# Fitting a helical minibinder to a bacterial transcriptional repressor

The site on this bacterial transcriptional repressor combines leucines, prolines and tyrosines with polar and charged side chains, spread over helices and loops. The chemical problem is to cover the nonpolar surface closely without burying polar groups that have no partner.

Target sequence: MSCYRTDAEALRAAGYRLTPQRLLVLEALYHHPGHATVDEIWARVREQHPYVDLSTVYRSLQFLKEHGLVGEFRPAHGPAQYEAIRRRPHAHAVCRECGTTIEVPVAWLTELVERLADGHRFQAEVDHLSIPGLCERCAAKVH

Starting binder, 73 residues: QQQQRTPEEEYELFLELFEEFLEFLEERREKKSEREILREFFEKLERSSRGLSSIFRKHISFFEFAAEFLLAQ

A model of the two together, with the target as the first chain:
Amino acid sequence: MSCYRTDAEALRAAGYRLTPQRLLVLEALYHHPGHATVDEIWARVREQHPYVDLSTVYRSLQFLKEHGLVGEFRPAHGPAQYEAIRRRPHAHAVCRECGTTIEVPVAWLTELVERLADGHRFQAEVDHLSIPGLCERCAAKVH
Amino acid sequence: QQQQRTPEEEYELFLELFEEFLEFLEERREKKSEREILREFFEKLERSSRGLSSIFRKHISFFEFAAEFLLAQ
């Protein structure tokens, strides 16, 4: 059994410490609506800690991503974006052009998960699912 | 007047304070709640007379987040 709580416990069991910089970055993501770029995270961290530089934020994000605490996704336009992997599972629909996200309650995916389990004996993990698509705005930009 | 810390000095003390907090939390996580740990740590800083309680209070939201995250399920 795996859950988001287990990730923090696994880090402790392996002897890894979350540095204050790593926790500052994670806190910034927990309070940011939706997802955030490196620059948005850095701006929030610098409100209280002006000496944390951009490279420190980037390295903290790579550590957090490597250890399953942060998810990364890359829209077709714009920089990579990040979100905290939260205690409660949830999914996102993400515009592949601009990165706009829509939170998708996992309950909407129940039938999908059940069909995969019943018909294919496949245990789908939808607690961090990203569904790429086009938002209304980007879909309308044909002209 | 008495303790005029530069922002750089405050940041260095903040980092040092976090290390103390982490040790304090790890020693007590099996026995005490988040609220008890935060309260007792603040009281420890007040007794030490090192002037660190003001830094802890200035960043209390961060220490609350850190405690909640490190102790959470």
């Amino acid at each position: 059994m795996s859950c988001y709580r287990t990730d923090a416990e696994a880090l402790r069991a392996a002897g890894y410490r979350l540095t204050p910089q790593r926790l500052l970055v994670l806190e910034a993501l927990y309070h940011h609506p939706g997802h955030a770029t490196v620059d948005e995270i850095w701006a929030r961290v610098r409100e209280q800690h002006p000496y944390v530089d951009l490279s420190t934020v980037y390295r903290s994000l790579q550590f957090l991503k490597e250890h399953g605490l942060v998810g990364e996704f890359r829209p077709a336009h714009g920089p990579a974006q990040y979100e905290a992997i939260r205690r409660r599972p949830h999914a996102h629909a993400v515009c592949r052009e601009c990165g706009t996200t829509i939170e998708v309650p996992v309950a909407w995916l129940t039938e999908l998960v059940e069909r995969l389990a019943d018909g294919h004996r496949f245990q789908a993990e939808v607690d961090h699912l990203s569904i790429p698509g086009l938002c209304e705005r980007c879909a309308a930009k044909v002209h | 007047q008495q303790q005029q810390r530069t922002p750089e000095e405050e940041y260095e003390l903040f980092l040092e304070l976090f290390e103390e907090f982490l040790e304090f939390l790890e020693e007590r996580r099996e026995k005490k709640s988040e609220r008890e740990i935060l309260r007792e740590f603040f009281e420890k800083l007040e007794r030490s007379s090192r002037g660190l309680s003001s830094i802890f209070r200035k960043h209390i939201s961060f220490f609350e987040f850190a405690a909640e995250f490190l102790l959470a399920q």

Every complex described here is a computer model, and every binding outcome is a prediction drawn from such models, with nothing measured.

At the start, binder helix 1 lies along target P20, Q21 and the H49–V52 loop, while helix 3 covers target L23, L24, L26, E27 and Y30. Each variant is built on the best design so far and compared with it.

## P7→I and Y11→H

Against the starting design, P7→I with Y11→H computes as flat for binding. In helix 1, I7 adds target P50 to proline's contact with Y51. H11 keeps a ring against target Y51 but gives up tyrosine's hydrogen bond to Q21 and its packing on V52. The effects may offset each other, and neither change is kept.

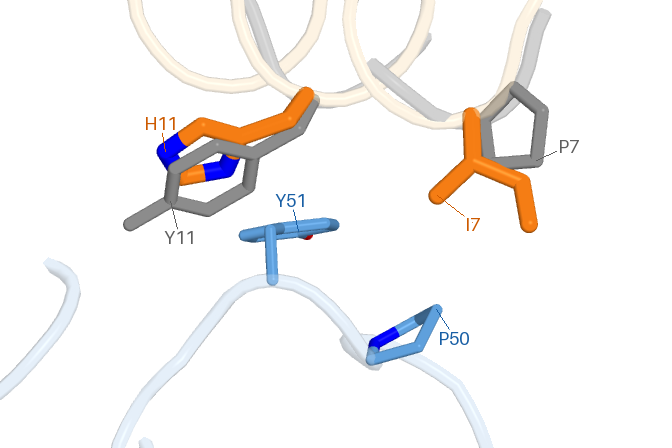
P7→I and Y11→H near target P50 and Y51, with the old binder overlaid on the new pose, old side chains gray, new ones orange and target residues blue. Dashes in these pictures mark polar contacts in a single prediction; the discussion ignores those that don't recur across predictions.

## F14→L and R29→V

This variant shows a predicted loss in affinity. Binder F14, in helix 1, spans target P20, L24 and H49, whereas leucine reaches only P20, and the pose shifts. V29 removes a loop charge close to the like-charged target R12, but any relief may be outweighed by losing the ring. The starting design stays.

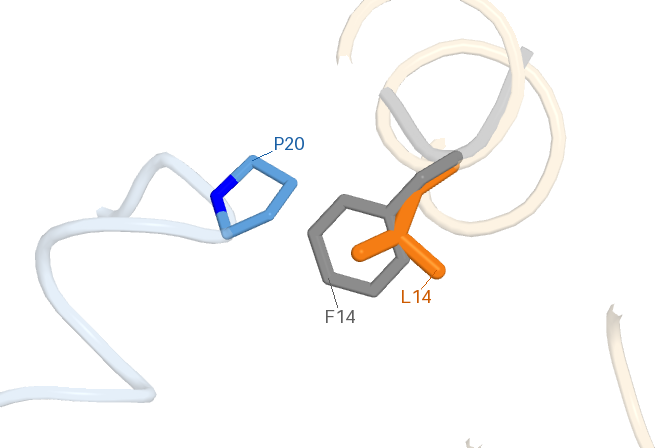
F14→L beside target P20, with the old binder overlaid on the new pose.

## E8→K and A66→S

Predicted binding improves after E8→K and A66→S. Position 8 in helix 1 rests on target Y51 with either charge, and position 66 in helix 3 only grazes target L23 with either side chain. The contacts do not explain the gain. Both changes carry forward.

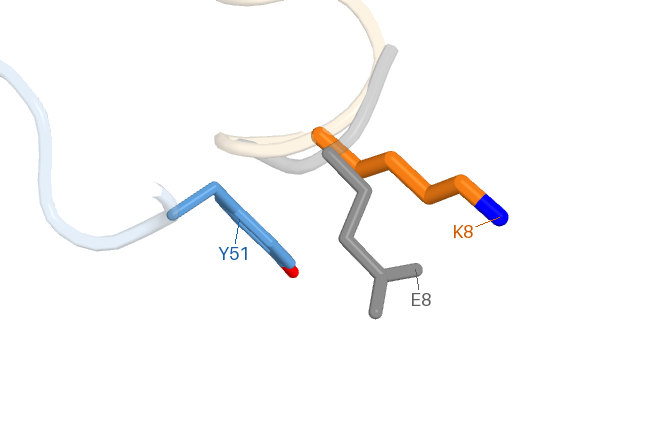
E8→K beside target Y51.

## F65→M and L70→V

With these helix 3 changes, the modelled binder appears to hold the target far less tightly. M65 keeps target L26 and E27 and picks up Y4 and L23, but leaves Y30. Position 70 remains marginal, brushing target L18 instead of R12. A flexible chain may be a poor substitute for a ring against Y30, though the changes are not tested separately. Both are dropped.

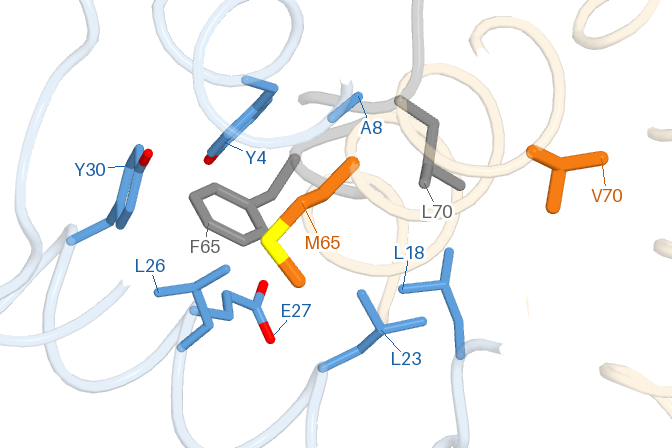
F65→M and L70→V with target Y4, A8, L18, L23, L26, E27 and Y30.

## L15→M and R29→E

The computed outcome of L15→M with R29→E is negative for binding. M15, in helix 1, extends leucine's contact with target P20 to Q21. E29 removes the like charge near target R12 but forms no lasting pair with it. Neither observation explains the loss, and the variant is set aside.

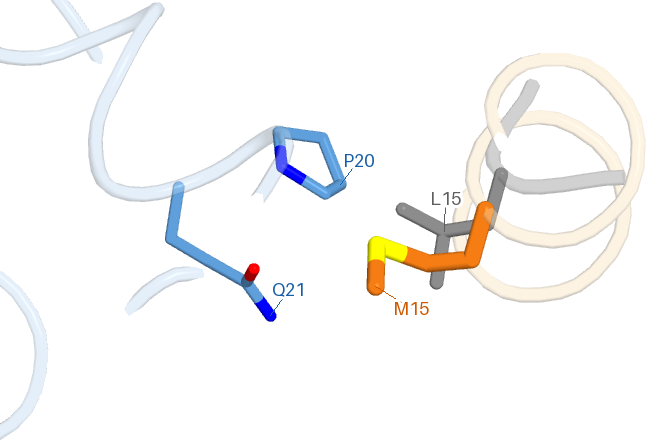
L15→M beside target P20 and Q21.

## P7→D and Y11→W

This variant shows a predicted gain in affinity. W11 gives up tyrosine's hydrogen bond to target Q21, but packs against that residue, retains Y51 and V52, and reaches L24 and H49. The broad indole plausibly fills the space between target helix and loop more fully. D7 touches target P50, where proline has no persistent contact in the preceding model. The pair joins the best design so far.

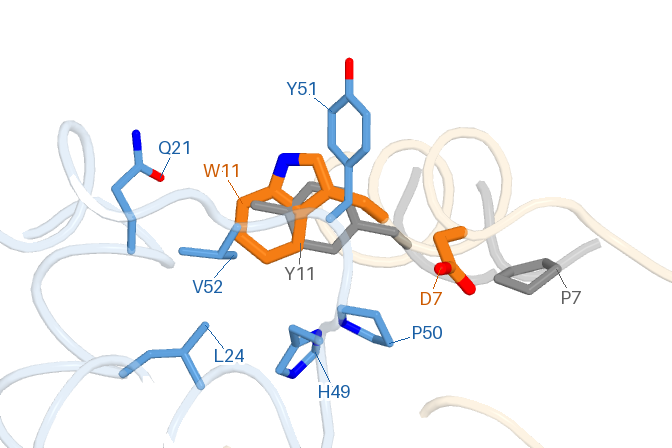
P7→D and Y11→W with target Q21, L24, H49, P50, Y51 and V52.

## S66→D and F69→P

Predicted binding falls sharply after these helix 3 changes. Binder F69's packing on target L26 and Y30 disappears, D66 loses serine's faint touch on target L23, and the binder adopts a different pose. Proline can disrupt a helix, and aspartate is poorly suited to a leucine surface, so either could contribute. Neither is kept.

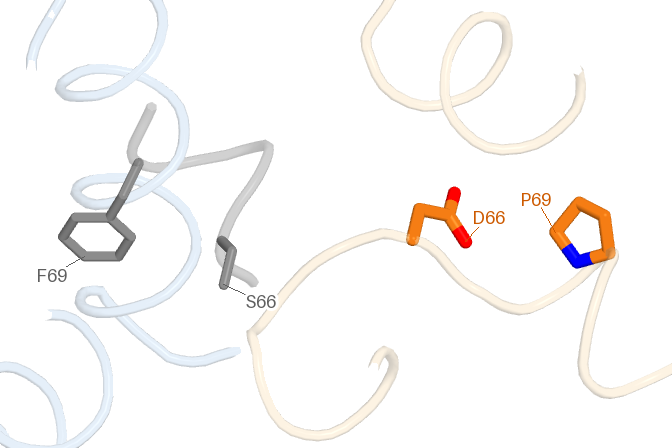
S66→D and F69→P, with the old binder overlaid on the new pose and no target residue close enough to draw.

## E26→Q and S53→A

With E26→Q and S53→A, the modelled binder appears to bind about as tightly. Neither position, in helix 1 and helix 3 respectively, holds a contact with the target before or after, which fits the result. The best design so far stands.

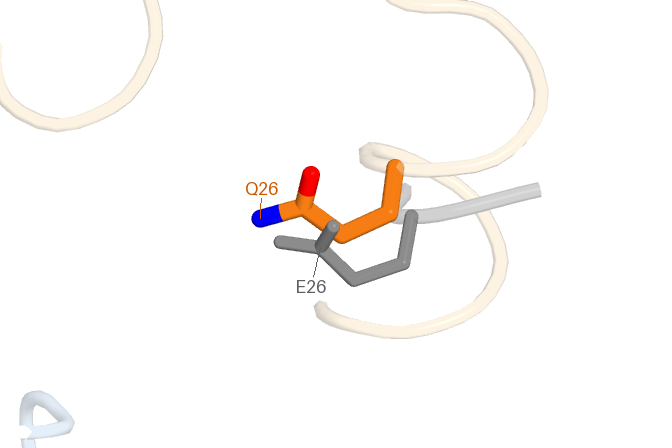
E26→Q, with no target residue close enough to draw.

## F14→M and F62→M

This pair computes as strongly negative for binding. M14 loses the ring's contacts with target L24 and H49. In helix 3, F62 covers target P20, L23, L24 and E27, while M62 retains only L24. Binder D7 and H59 also lose contacts. Methionine is hydrophobic but apparently cannot reproduce this broad, rigid packing, and both phenylalanines stay.

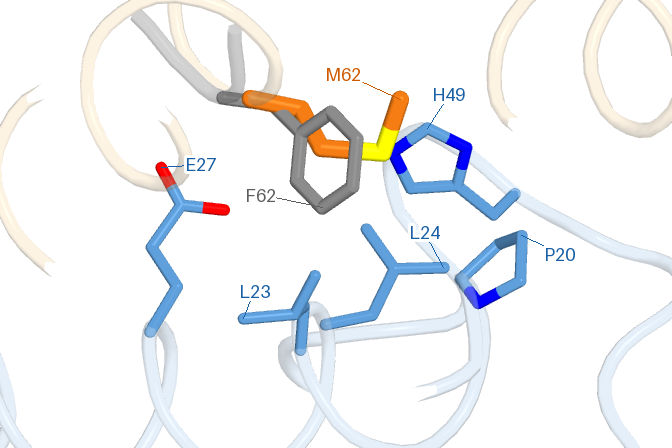
F62→M with target P20, L23, L24, E27 and H49.

## L22→D and E26→Q

This variant shows essentially no change in predicted affinity. Both helix 1 positions go from no stable contact to grazing target R12. Aspartate could pair with arginine, but no salt bridge appears, and the changes are not adopted.

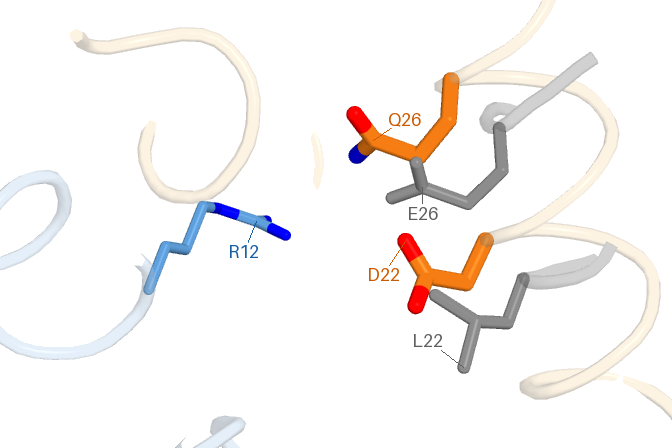
L22→D and E26→Q near target R12.

## F18→Y and S61→Q

Predicted binding is about unchanged after F18→Y and S61→Q. Binder Y18, in helix 1, preserves the packing on target P20 and L23 and adds a hydrogen bond to the backbone of target L18. That bond may only repay the cost of taking the hydroxyl out of water. Position 61 in helix 3 still just brushes target E27. Neither change is kept.

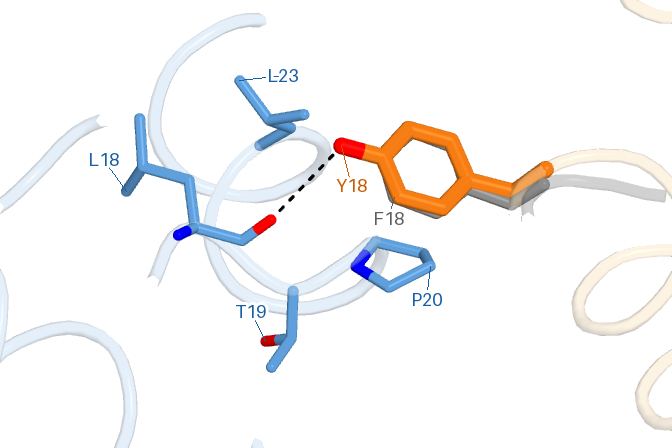
F18→Y with target L18, T19, P20 and L23.

## L15→A and A72→G

With these changes, the modelled binder appears to bind about as well. A15 largely withdraws from target P20, but binder W11 now packs there, perhaps compensating. G72, in the binder's tail, gains only a glancing contact with target R88. The best design so far stands.

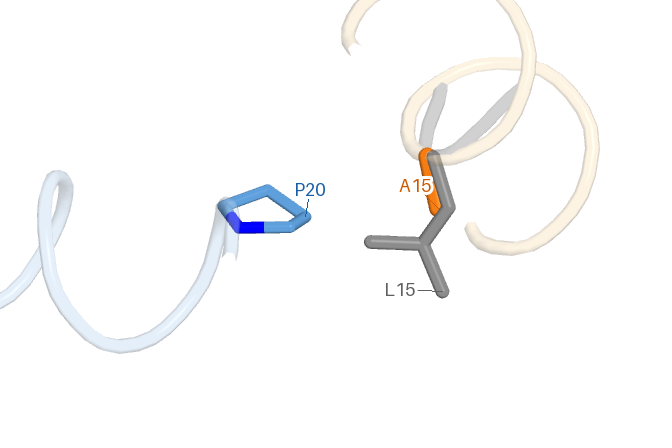
L15→A beside target P20, with the old binder overlaid on the new pose.

## D7→N and K8→R

The computed outcome of D7→N with K8→R is flat. N7 still rests on target P50 and R8 on Y51, so these similarly shaped side chains seem to do the same jobs. D7 and K8 remain.

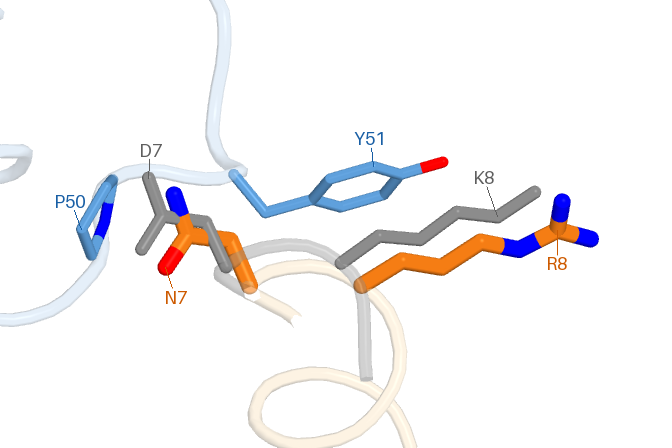
D7→N and K8→R beside target P50 and Y51.

## F62→L and F69→W

This variant shows a large predicted loss in affinity. Binder L62 keeps target L23 and L24 but loses P20 and E27. W69 retains target L26 and Y30, adds L18 and L69, and hydrogen bonds to Y30, while binder D7, K8 and W11 lose contacts. The earlier F62→M variant makes the missing ring a suspect, although the bulky tryptophan could also displace the binder. Both changes are dropped.

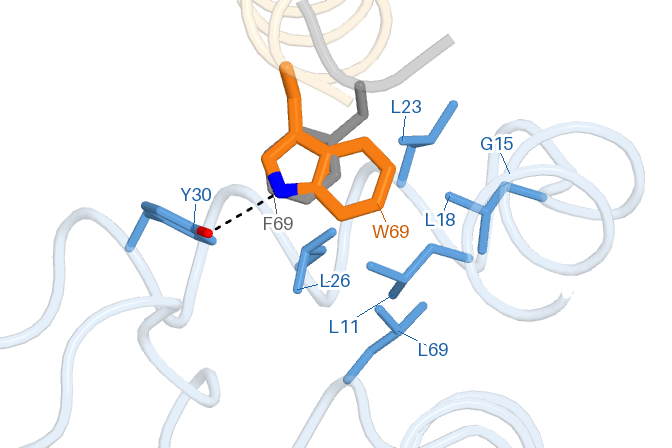
F69→W with target L11, G15, L18, L23, L26, Y30 and L69.

## L15→Q and F69→Y

Predicted binding stays about level after L15→Q and F69→Y. Q15 packs on target P20 as leucine does, and Y69 keeps target L26 and Y30 while adding L18. Binder E19 gains a salt bridge to target R17, and F62 loses target P20. Both positions seem to tolerate some polarity, but the variant is not adopted.

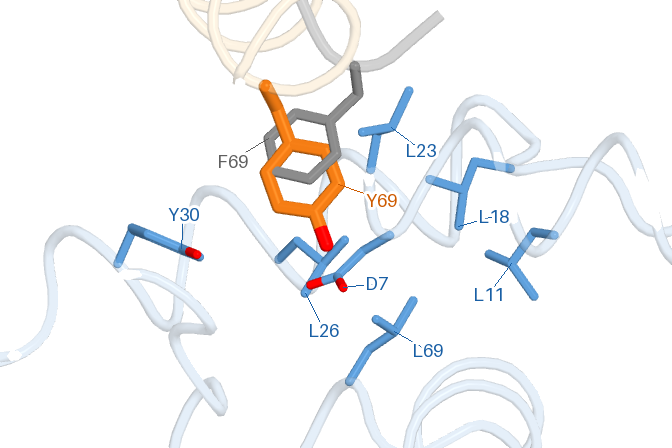
F69→Y with target D7, L11, L18, L23, L26, Y30 and L69.

## D7→P and S53→A

With D7→P and S53→A, the modelled binder appears to bind much as before. The restored proline touches target Y51 as well as P50, and position 53 stays off the interface. Since undoing P7→D makes little difference, W11 is the likely source of that pair's earlier gain. The best design so far stands.

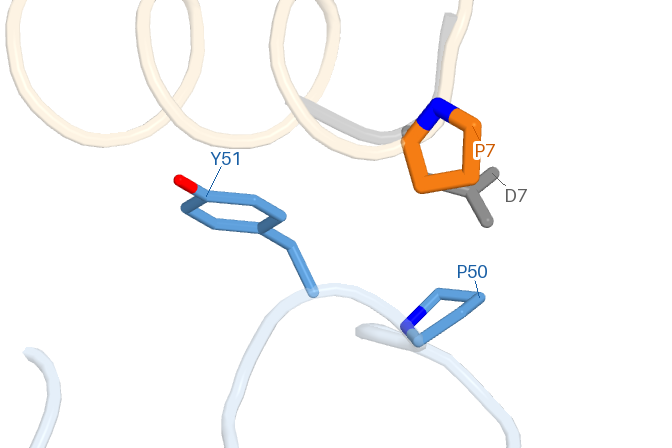
D7→P beside target P50 and Y51.

## W11→N and Q73→M

This pair computes as negative for binding. N11 retains only target Y51 from the indole's broad footprint, and the pose shifts. At the binder's C terminus, M73 replaces glancing contacts with packing on target A8, R12 and L18 and a backbone hydrogen bond to R12. These additions apparently cannot make up for the lost ring, and neither change is kept.

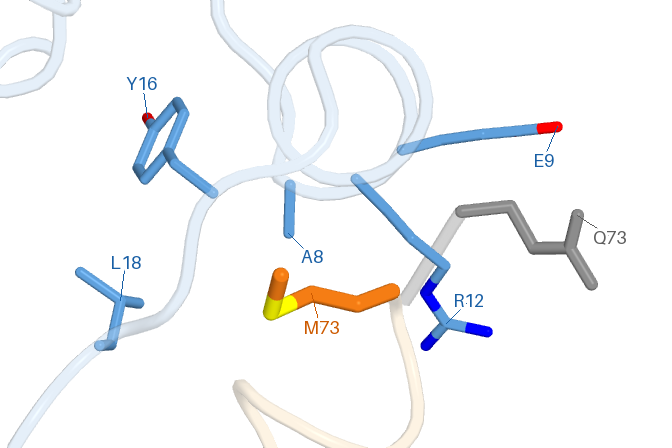
Q73→M with target A8, E9, R12, Y16 and L18.

## The resulting design

The best design overall carries P7→D, E8→K, Y11→W and A66→S. It is predicted to bind better than the start, with a confidently modelled interface.

Final binder: QQQQRTDKEEWELFLELFEEFLEFLEERREKKSEREILREFFEKLERSSRGLSSIFRKHISFFEFSAEFLLAQ

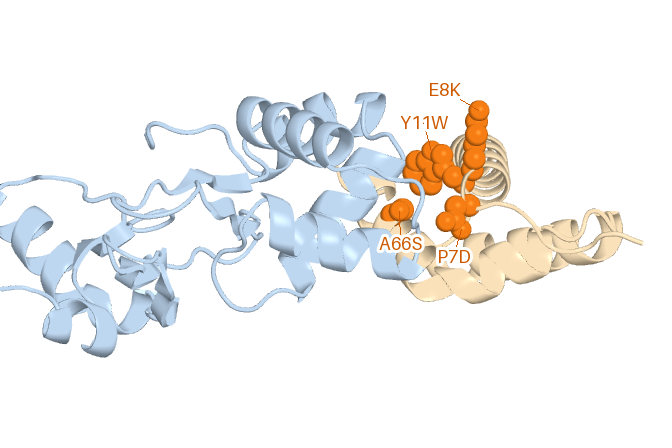
The whole final complex, with the target pale blue, the binder pale orange and side chains that differ from the start as orange spheres.

## What this target wants

The predictions favor broad aromatic side chains on both contacting helices. In helix 1, they favor tryptophan at 11, between target L24 and the H49–V52 loop, phenylalanine at 14 against L24 and H49, and phenylalanine or tyrosine at 18 over P20 and L23. In helix 3, they favor phenylalanine at 62 across target P20, L23, L24 and E27, phenylalanine at 65 against L26, E27 and Y30, and phenylalanine or tyrosine at 69 against L26 and Y30. Because the changes come in pairs, these individual preferences are inferences.

Binder positions 7 and 15 accept varied side chains, and 8 accepts lysine or arginine. The models argue against replacing the central rings with leucine, methionine or a small polar residue, and against combining aspartate at 66 with proline at 69. Added hydrogen bonds and peripheral contacts bring no predicted gain in these variants, so preserving the aromatic packing comes first.